User: The target is a sigma-70 family RNA polymerase sigma factor from Micrococcales, possibly just one domain of it. How does this 63-residue minibinder sit on it?

Target: MAPRLPEPHQRAGAVTPAPLETSTTTNTDAAFEDSARALAPALLGYFVRRVDPVEDAADCVSETLLVLWRQRDRLPASADEQRAWSFGVAKGVLANYRRGKVRRGALSEKLRAGLMREPSPGQQGDYEVLTSLAGLRQKDRELVMLIVWDGFGVTEAGALLGLSATAARTRYSRARKHLRASMEKQVG

Starting design: MTLKEAAHILLEYWFFKNSDDPEMRKLAETGEIDDPEEISEAIKILEKEGINDASDIFLYLIS

Advisor: It has no reliably predicted position on the target, so its contacts are unknown. All structures and outcomes here are computed, with nothing measured in a laboratory. Each variant carries substitutions in the binder and is compared with the parent, the best design up to that point.

User: What happens with Glu12Tyr and Leu27Phe?

Advisor: This variant is predicted to bind worse. It puts aromatic rings on helices 1 and 2 and removes a negative charge, but neither design docks reliably, so no contacts explain the loss.

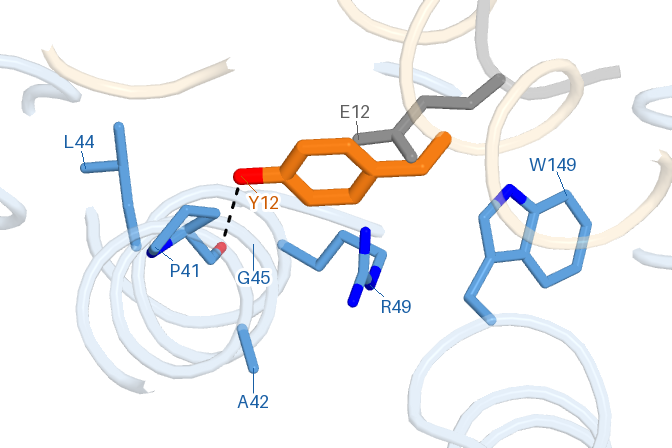
Glu12Tyr, with the old side chain gray, the new one orange, and target residues, including Gly45, Arg49 and Trp149, blue. Dashes in these pictures mark polar contacts in a single prediction; the discussion ignores those that don't recur across predictions.

User: And Glu12Asp with Asp20Glu?

Advisor: Predicted binding is about the same. Both charges survive, with a shorter side chain in helix 1 and a longer one in the following loop. The placement stays uncertain, and the parent is kept.

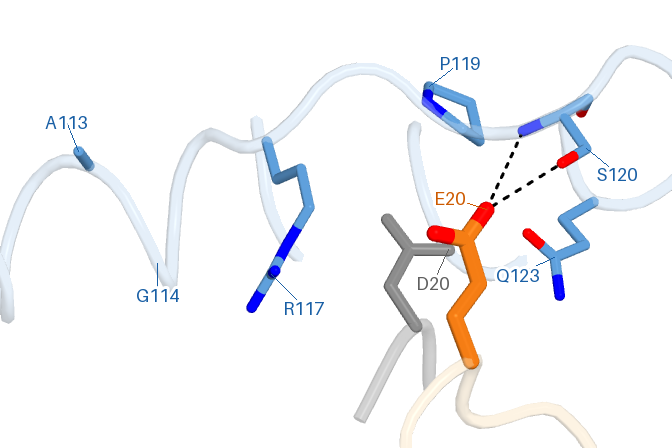
Asp20Glu, with target residues including Arg117, Ser120 and Gln123.

User: What about Leu27Phe, Phe58Trp and Ile62Thr?

Advisor: Together they are expected to reduce affinity. Helices 2 and 4 each gain a bulkier side chain, while position 62 in helix 4 turns smaller and polar. No dependable binding mode emerges.

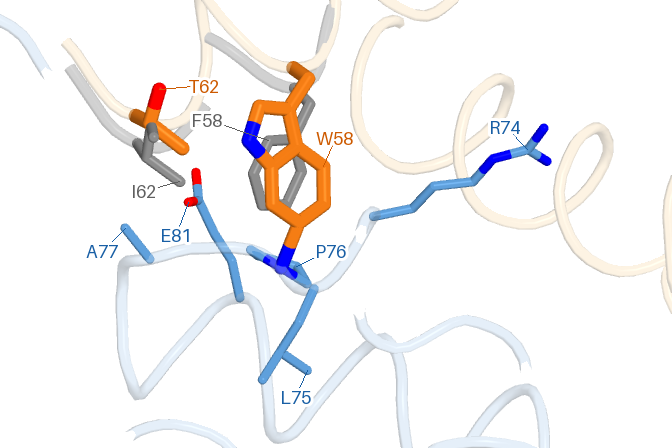
Phe58Trp and Ile62Thr, the old binder laid onto the new pose, with target Arg74, Leu75, Pro76 and Glu81.

User: How do Asp20Glu, Phe58Pro and Leu59Arg fare?

Advisor: The modelled interface deteriorates. Besides the longer loop acid, two hydrophobic residues in helix 4 become a proline and a charged residue. Proline may disrupt the helix, though no trustworthy complex shows this.

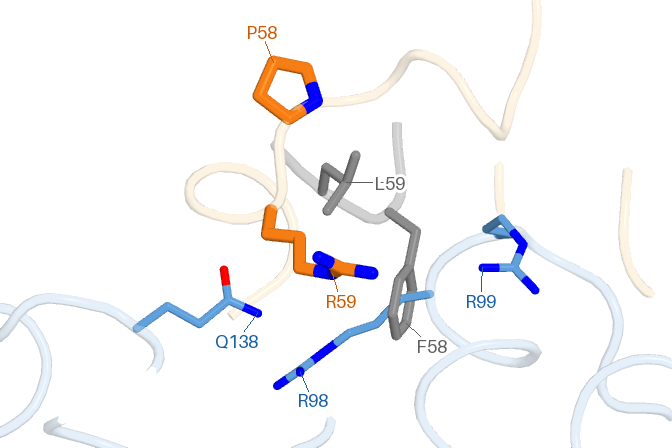
Phe58Pro and Leu59Arg, the old binder laid onto the new pose, with target Arg98, Arg99 and Gln138.

User: And Leu27Val with Phe58Glu?

Advisor: The variant is predicted to bind more weakly. Helices 2 and 4 both give up hydrophobic surface, which might matter, but the docking remains unresolved.

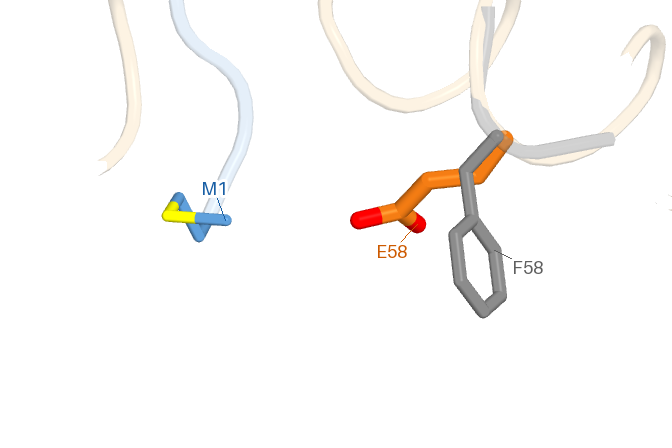
Phe58Glu, the old binder laid onto the new pose, with target Met1.

User: What do His8Asn and Leu11Ala do?

Advisor: They are predicted to impair binding. Both shrink side chains on one face of helix 1, with no reliable contacts to account for the result.

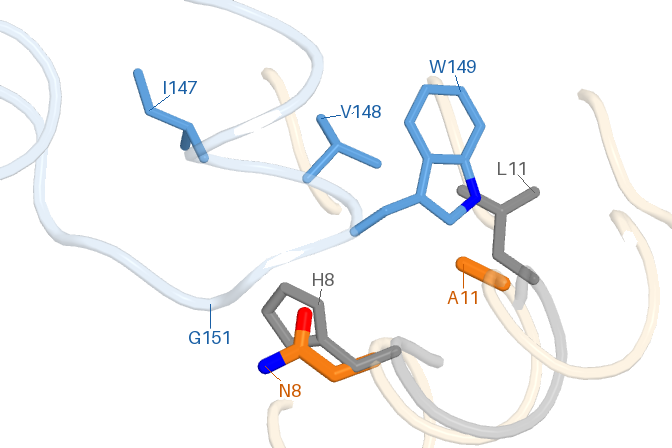
His8Asn and Leu11Ala, with target Ile147, Val148, Trp149 and Gly151.

User: What about Leu11Pro, Phe16Ile and Ser55Trp?

Advisor: This combination is predicted to bind worse. Helix 1 takes a branched isoleucine and a potentially destabilizing proline, and helix 4 gains a large ring. The binder's position is still undefined.

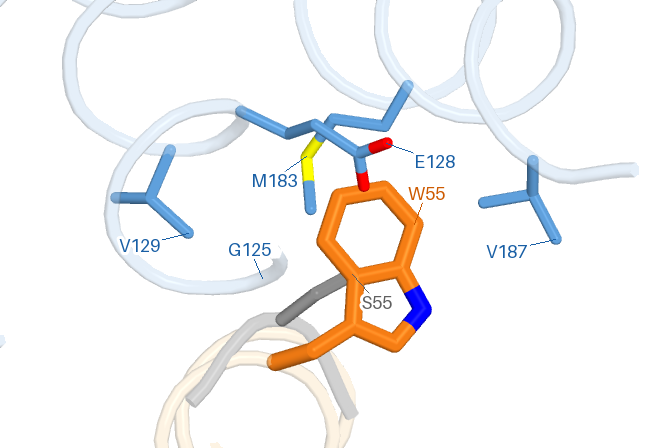
Ser55Trp, with target Gly125, Glu128, Val129, Met183 and Val187.

User: And Glu12Phe, Phe15Ile and Asp21Pro?

Advisor: These are expected to reduce affinity. Two acids disappear, helix 1 gains one ring and loses another, and the following loop probably stiffens. Without a settled placement, the cause is unclear.

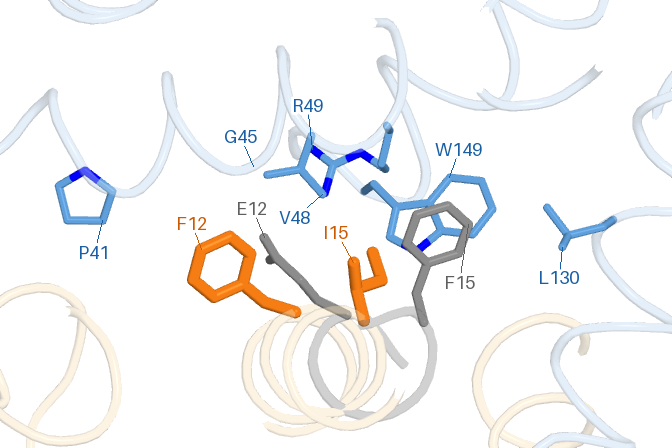
Phe15Ile and Glu12Phe, with target residues including Val48, Arg49, Leu130 and Trp149.

User: How about Glu12Gly, Phe15Met, Leu27Ala and Leu59Val?

Advisor: The modelled interface deteriorates. Helices 1, 2 and 4 all lose bulk, and glycine tends to loosen helices, but there are no firm contacts to interpret. The starting design remains the parent.

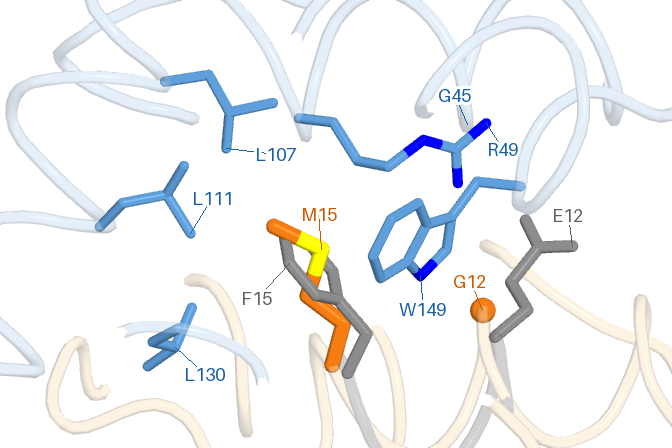
Phe15Met and Glu12Gly, with target residues including Arg49, Leu130 and Trp149.

User: What happens with Met24Lys, Glu32Gln and Ser55Lys?

Advisor: This variant is predicted to bind better and becomes the parent. The binder now takes a defined position. Lys55 in helix 4 forms a salt bridge with target Glu128 and lies against target Gly125, Met183 and Val187. Lysine plausibly suits this site because its long hydrocarbon stem covers nonpolar surface while its tip reaches the acid, which serine is too short to do.

Lys24 in helix 2 rests on target Val54, and the loop residue Gln32 makes no lasting contact. Since all three arrive together, none can take the credit alone.

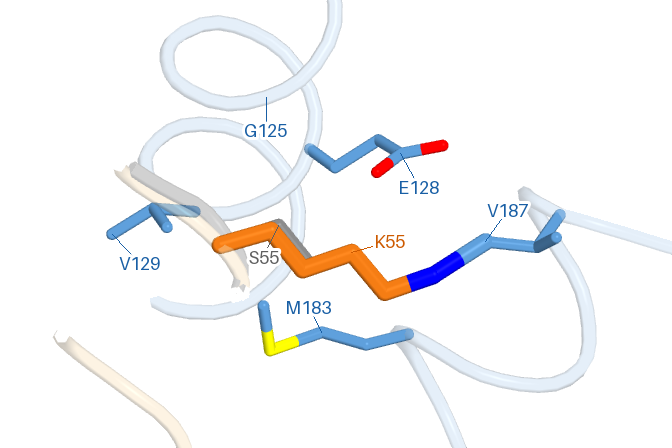
Ser55Lys, with target Gly125, Glu128, Val129, Met183 and Val187.

User: And Lys55Glu with Phe58Tyr?

Advisor: The pair is predicted to impair binding severely, and the defined placement is lost. Both sit in helix 4. Glu55 would face target Glu128, probably turning attraction into repulsion. The parent's Phe58 occupies a hydrophobic pocket of target Val129, Val144, Val148, Trp149, Leu179 and Met183, where tyrosine would add a polar hydroxyl. The charge reversal is a likely contributor, but it is not isolated.

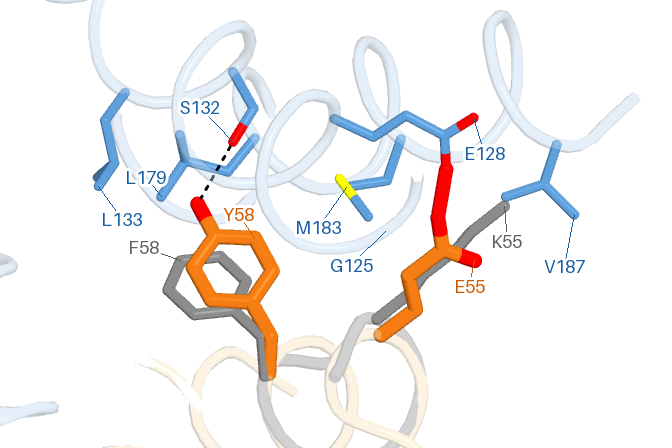
Phe58Tyr and Lys55Glu, with target residues including Glu128, Ser132, Leu179 and Met183.

User: What about Trp14Phe, Ile33Val, Asp35Pro and Ala54Ser?

Advisor: The modelled interface improves, and all four carry forward. In helix 4, Ala54 simply leaned on target Asp126. Ser54 keeps that contact, adds a hydrogen bond to the same residue and also meets target Gly125. A small hydroxyl seems well suited beside this acid, although its share of the gain is unknown.

Position 14 in helix 1 only grazes target Asp126 with either ring. In the loop, Val33 loses isoleucine's faint contact with target Val48, and position 35 has no stable partner before or after.

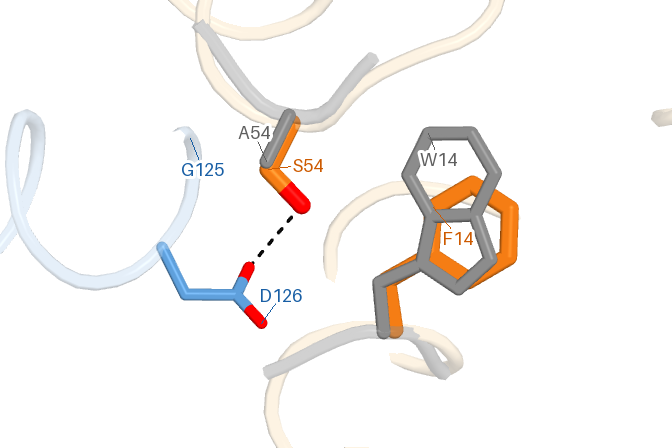
Ala54Ser and Trp14Phe, with target Gly125 and Asp126.

User: How do Phe16Leu and Glu38Asp fare?

Advisor: The variant is predicted to bind much more tightly and is the new parent. Local contacts explain little: Leu16 in helix 1 merely brushes target Val48, where phenylalanine sat firmly, and neither acid at position 38 in helix 3 steadily engages the target.

Elsewhere, binder Val33 gains contact with target Leu44, and binder Leu61 with target Val148. Perhaps the smaller leucine lets the binder settle more snugly, but the two substitutions cannot be separated.

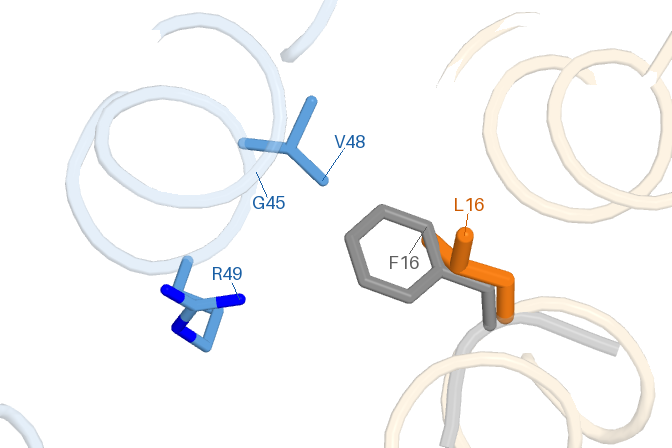
Phe16Leu, with target Gly45, Val48 and Arg49.

User: What do Phe14Trp, Lys24Arg and Phe58His do?

Advisor: They are expected to reduce affinity greatly, and the binder no longer docks reliably. In the parent, Phe14 skims target Asp126, Lys24 lies against target Val48 and Val54, and Phe58 fills the hydrophobic pocket. Histidine is smaller and more polar, so it probably fits that pocket poorly, though the larger residues at 14 and 24 may contribute.

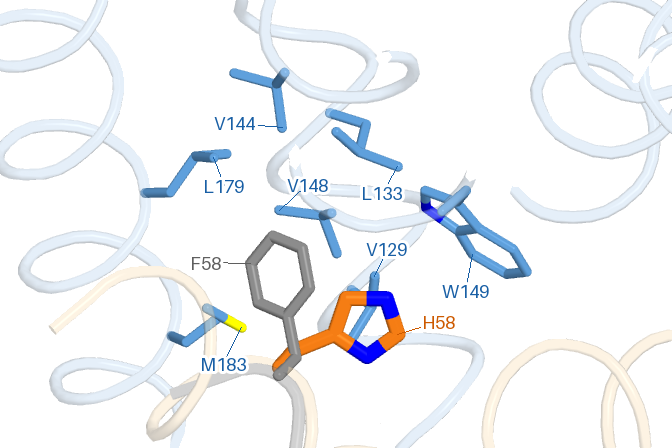
Phe58His, with target residues including Val129, Val144, Val148, Trp149 and Met183.

User: And Glu23Asp, Gln32Glu, Leu61Val and Ser63Leu?

Advisor: The modelled interface deteriorates sharply. Asp23 in helix 2 keeps glutamate's contact with target Val54 and its unfavorable closeness to target Glu55. Position 32 still grazes target Pro41 and Leu44, and Val61 in helix 4 still meets target Val148. At the binder's end, the hydrogen bond from Ser63's backbone to target Arg176 gives way to Leu63 resting on target Arg180.

Elsewhere, binder Phe15 gains contact with target Arg49, and binder Lys24 hydrogen-bonds to the backbone of target Val48. However, binder Glu12 and Leu27 lose their packing against target Trp149 and Val48, respectively, and binder Asp21 approaches the like-charged target Asp52. The damage may be spread over several sites.

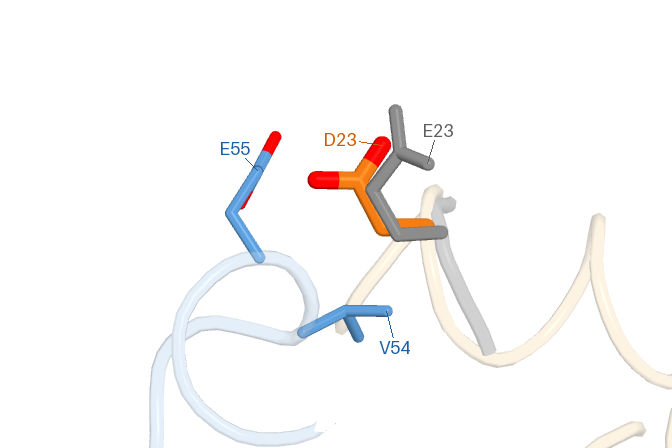
Glu23Asp, with target Val54 and Glu55.

User: What about Glu23Arg, Lys24Glu and Phe58Tyr?

Advisor: Expected affinity is essentially unchanged, so the parent stays. Arg23 replaces a repulsion with a salt bridge to target Glu55, Glu24 pairs with target Lys110, and both retain their packing. Tyr58 stays in the pocket and hydrogen-bonds to target Ser132, but loses target Val144 and Leu179.

Binder His8 and Ile62 pick up target Gly151 and Arg180, respectively, while binder Glu12, Leu27 and Ser54 let go of target Trp149, Val48 and Gly125. Gains and losses appear to cancel, so extra salt bridges need not make a better design.

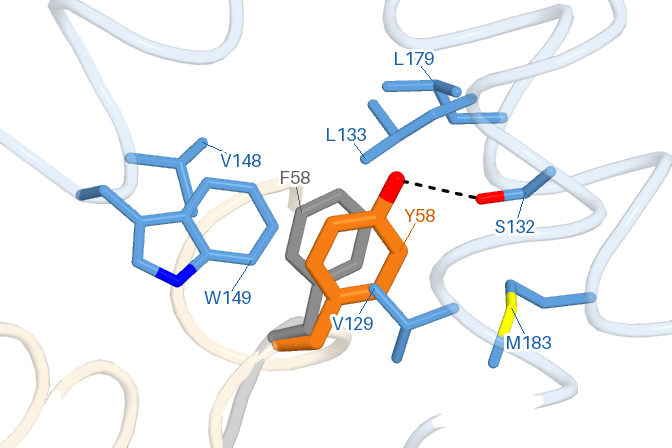
Phe58Tyr, with target residues including Val129, Ser132, Val148, Trp149 and Met183.

User: How about Gln32Tyr with Leu61Val?

Advisor: This variant is predicted to bind more weakly. Tyr32 lies against target Ala40, Pro41 and Leu44, where glutamine only brushed the latter two, and the shorter Val61 keeps target Val148. Binder Ile62 gains target Arg176, but binder Phe15 trades target Leu130 for Arg49. Binder Glu12 and Leu27 again lose their packing with target Trp149 and Val48. Either substitution might shift the binder away from more useful hydrophobic contacts.

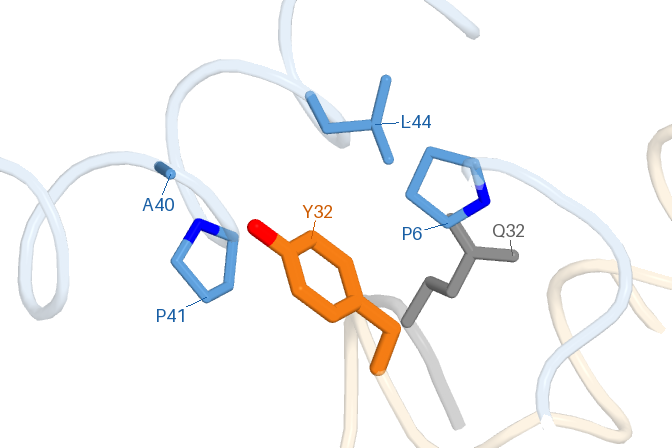
Gln32Tyr, with target Pro6, Ala40, Pro41 and Leu44.

User: What happens with Glu12Asn and Glu47Ala?

Advisor: They are expected to enhance affinity, and both are kept. In helix 1, Glu12 formed a salt bridge with target Arg49 and rested on target Trp149. Asn12 instead hydrogen-bonds to that arginine and to the tryptophan's backbone. An amide can both donate and accept hydrogen bonds, which may suit it to linking the two.

Binder His8 gains target Gly151, while hydrogen bonds from binder Asn18 to target Asp126 and from binder Lys55 to the backbone of target Met183 disappear. Position 47 in helix 3 has no persistent target contact either way, though removing its charge could contribute.

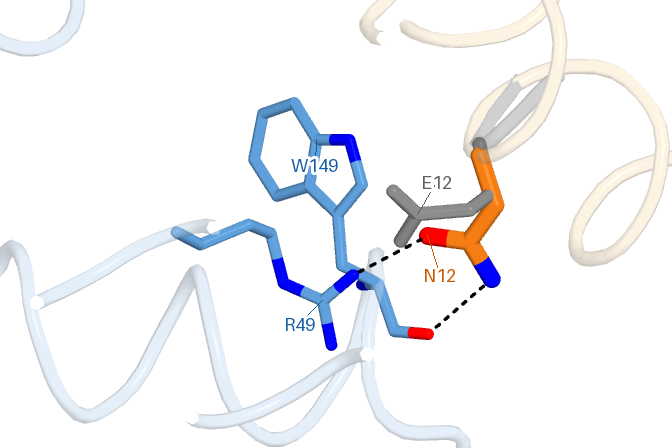
Glu12Asn, with target Arg49 and Trp149.

User: Which design is best overall?

Advisor: That last variant, which is predicted to bind far better than the start and has a confidently modelled interface. It carries Glu12Asn, Trp14Phe, Phe16Leu, Met24Lys, Glu32Gln, Ile33Val, Asp35Pro, Glu38Asp, Glu47Ala, Ala54Ser and Ser55Lys.

Final design: MTLKEAAHILLNYFFLKNSDDPEKRKLAETGQVDPPEDISEAIKILAKEGINDSKDIFLYLIS

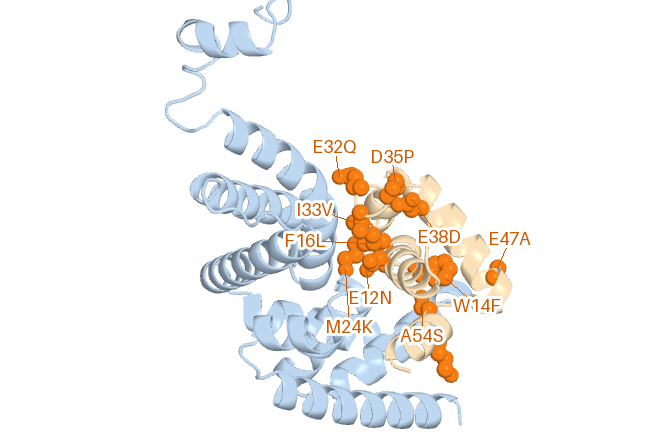
The whole final complex, target pale blue and binder pale orange, with side chains that differ from the start as orange spheres.

User: So what does this target want from a binder?

Advisor: The predictions favor a hydrophobic center with matched polar edges. On binder helix 4, Phe58 fills the pocket around target Val129, Val148, Trp149 and Met183, supported by binder Leu59, Leu61 and Ile62. Beside it, they favor a long positive side chain at 55 for target Glu128 and a small hydroxyl at 54 for target Asp126.

On helix 1, nonpolar Leu11 and Phe15 cover target Trp149, while His8 and Asn12 hydrogen-bond to the target's backbone there, and leucine is preferred to phenylalanine at 16. The binder's loop acids Asp20 and Asp21 pair with target Arg117 and Lys110. Binder Lys24, Leu27 and Val33 offer hydrocarbon surface to target Val54, Val48 and Leu44, respectively.

Because substitutions always come in groups, individual preferences are inferences. With that caution, the predictions argue against an acid at binder position 55, histidine at 58, valine at 61 and prolines within the contacting helices, and against gaining peripheral contacts at the expense of existing hydrophobic packing.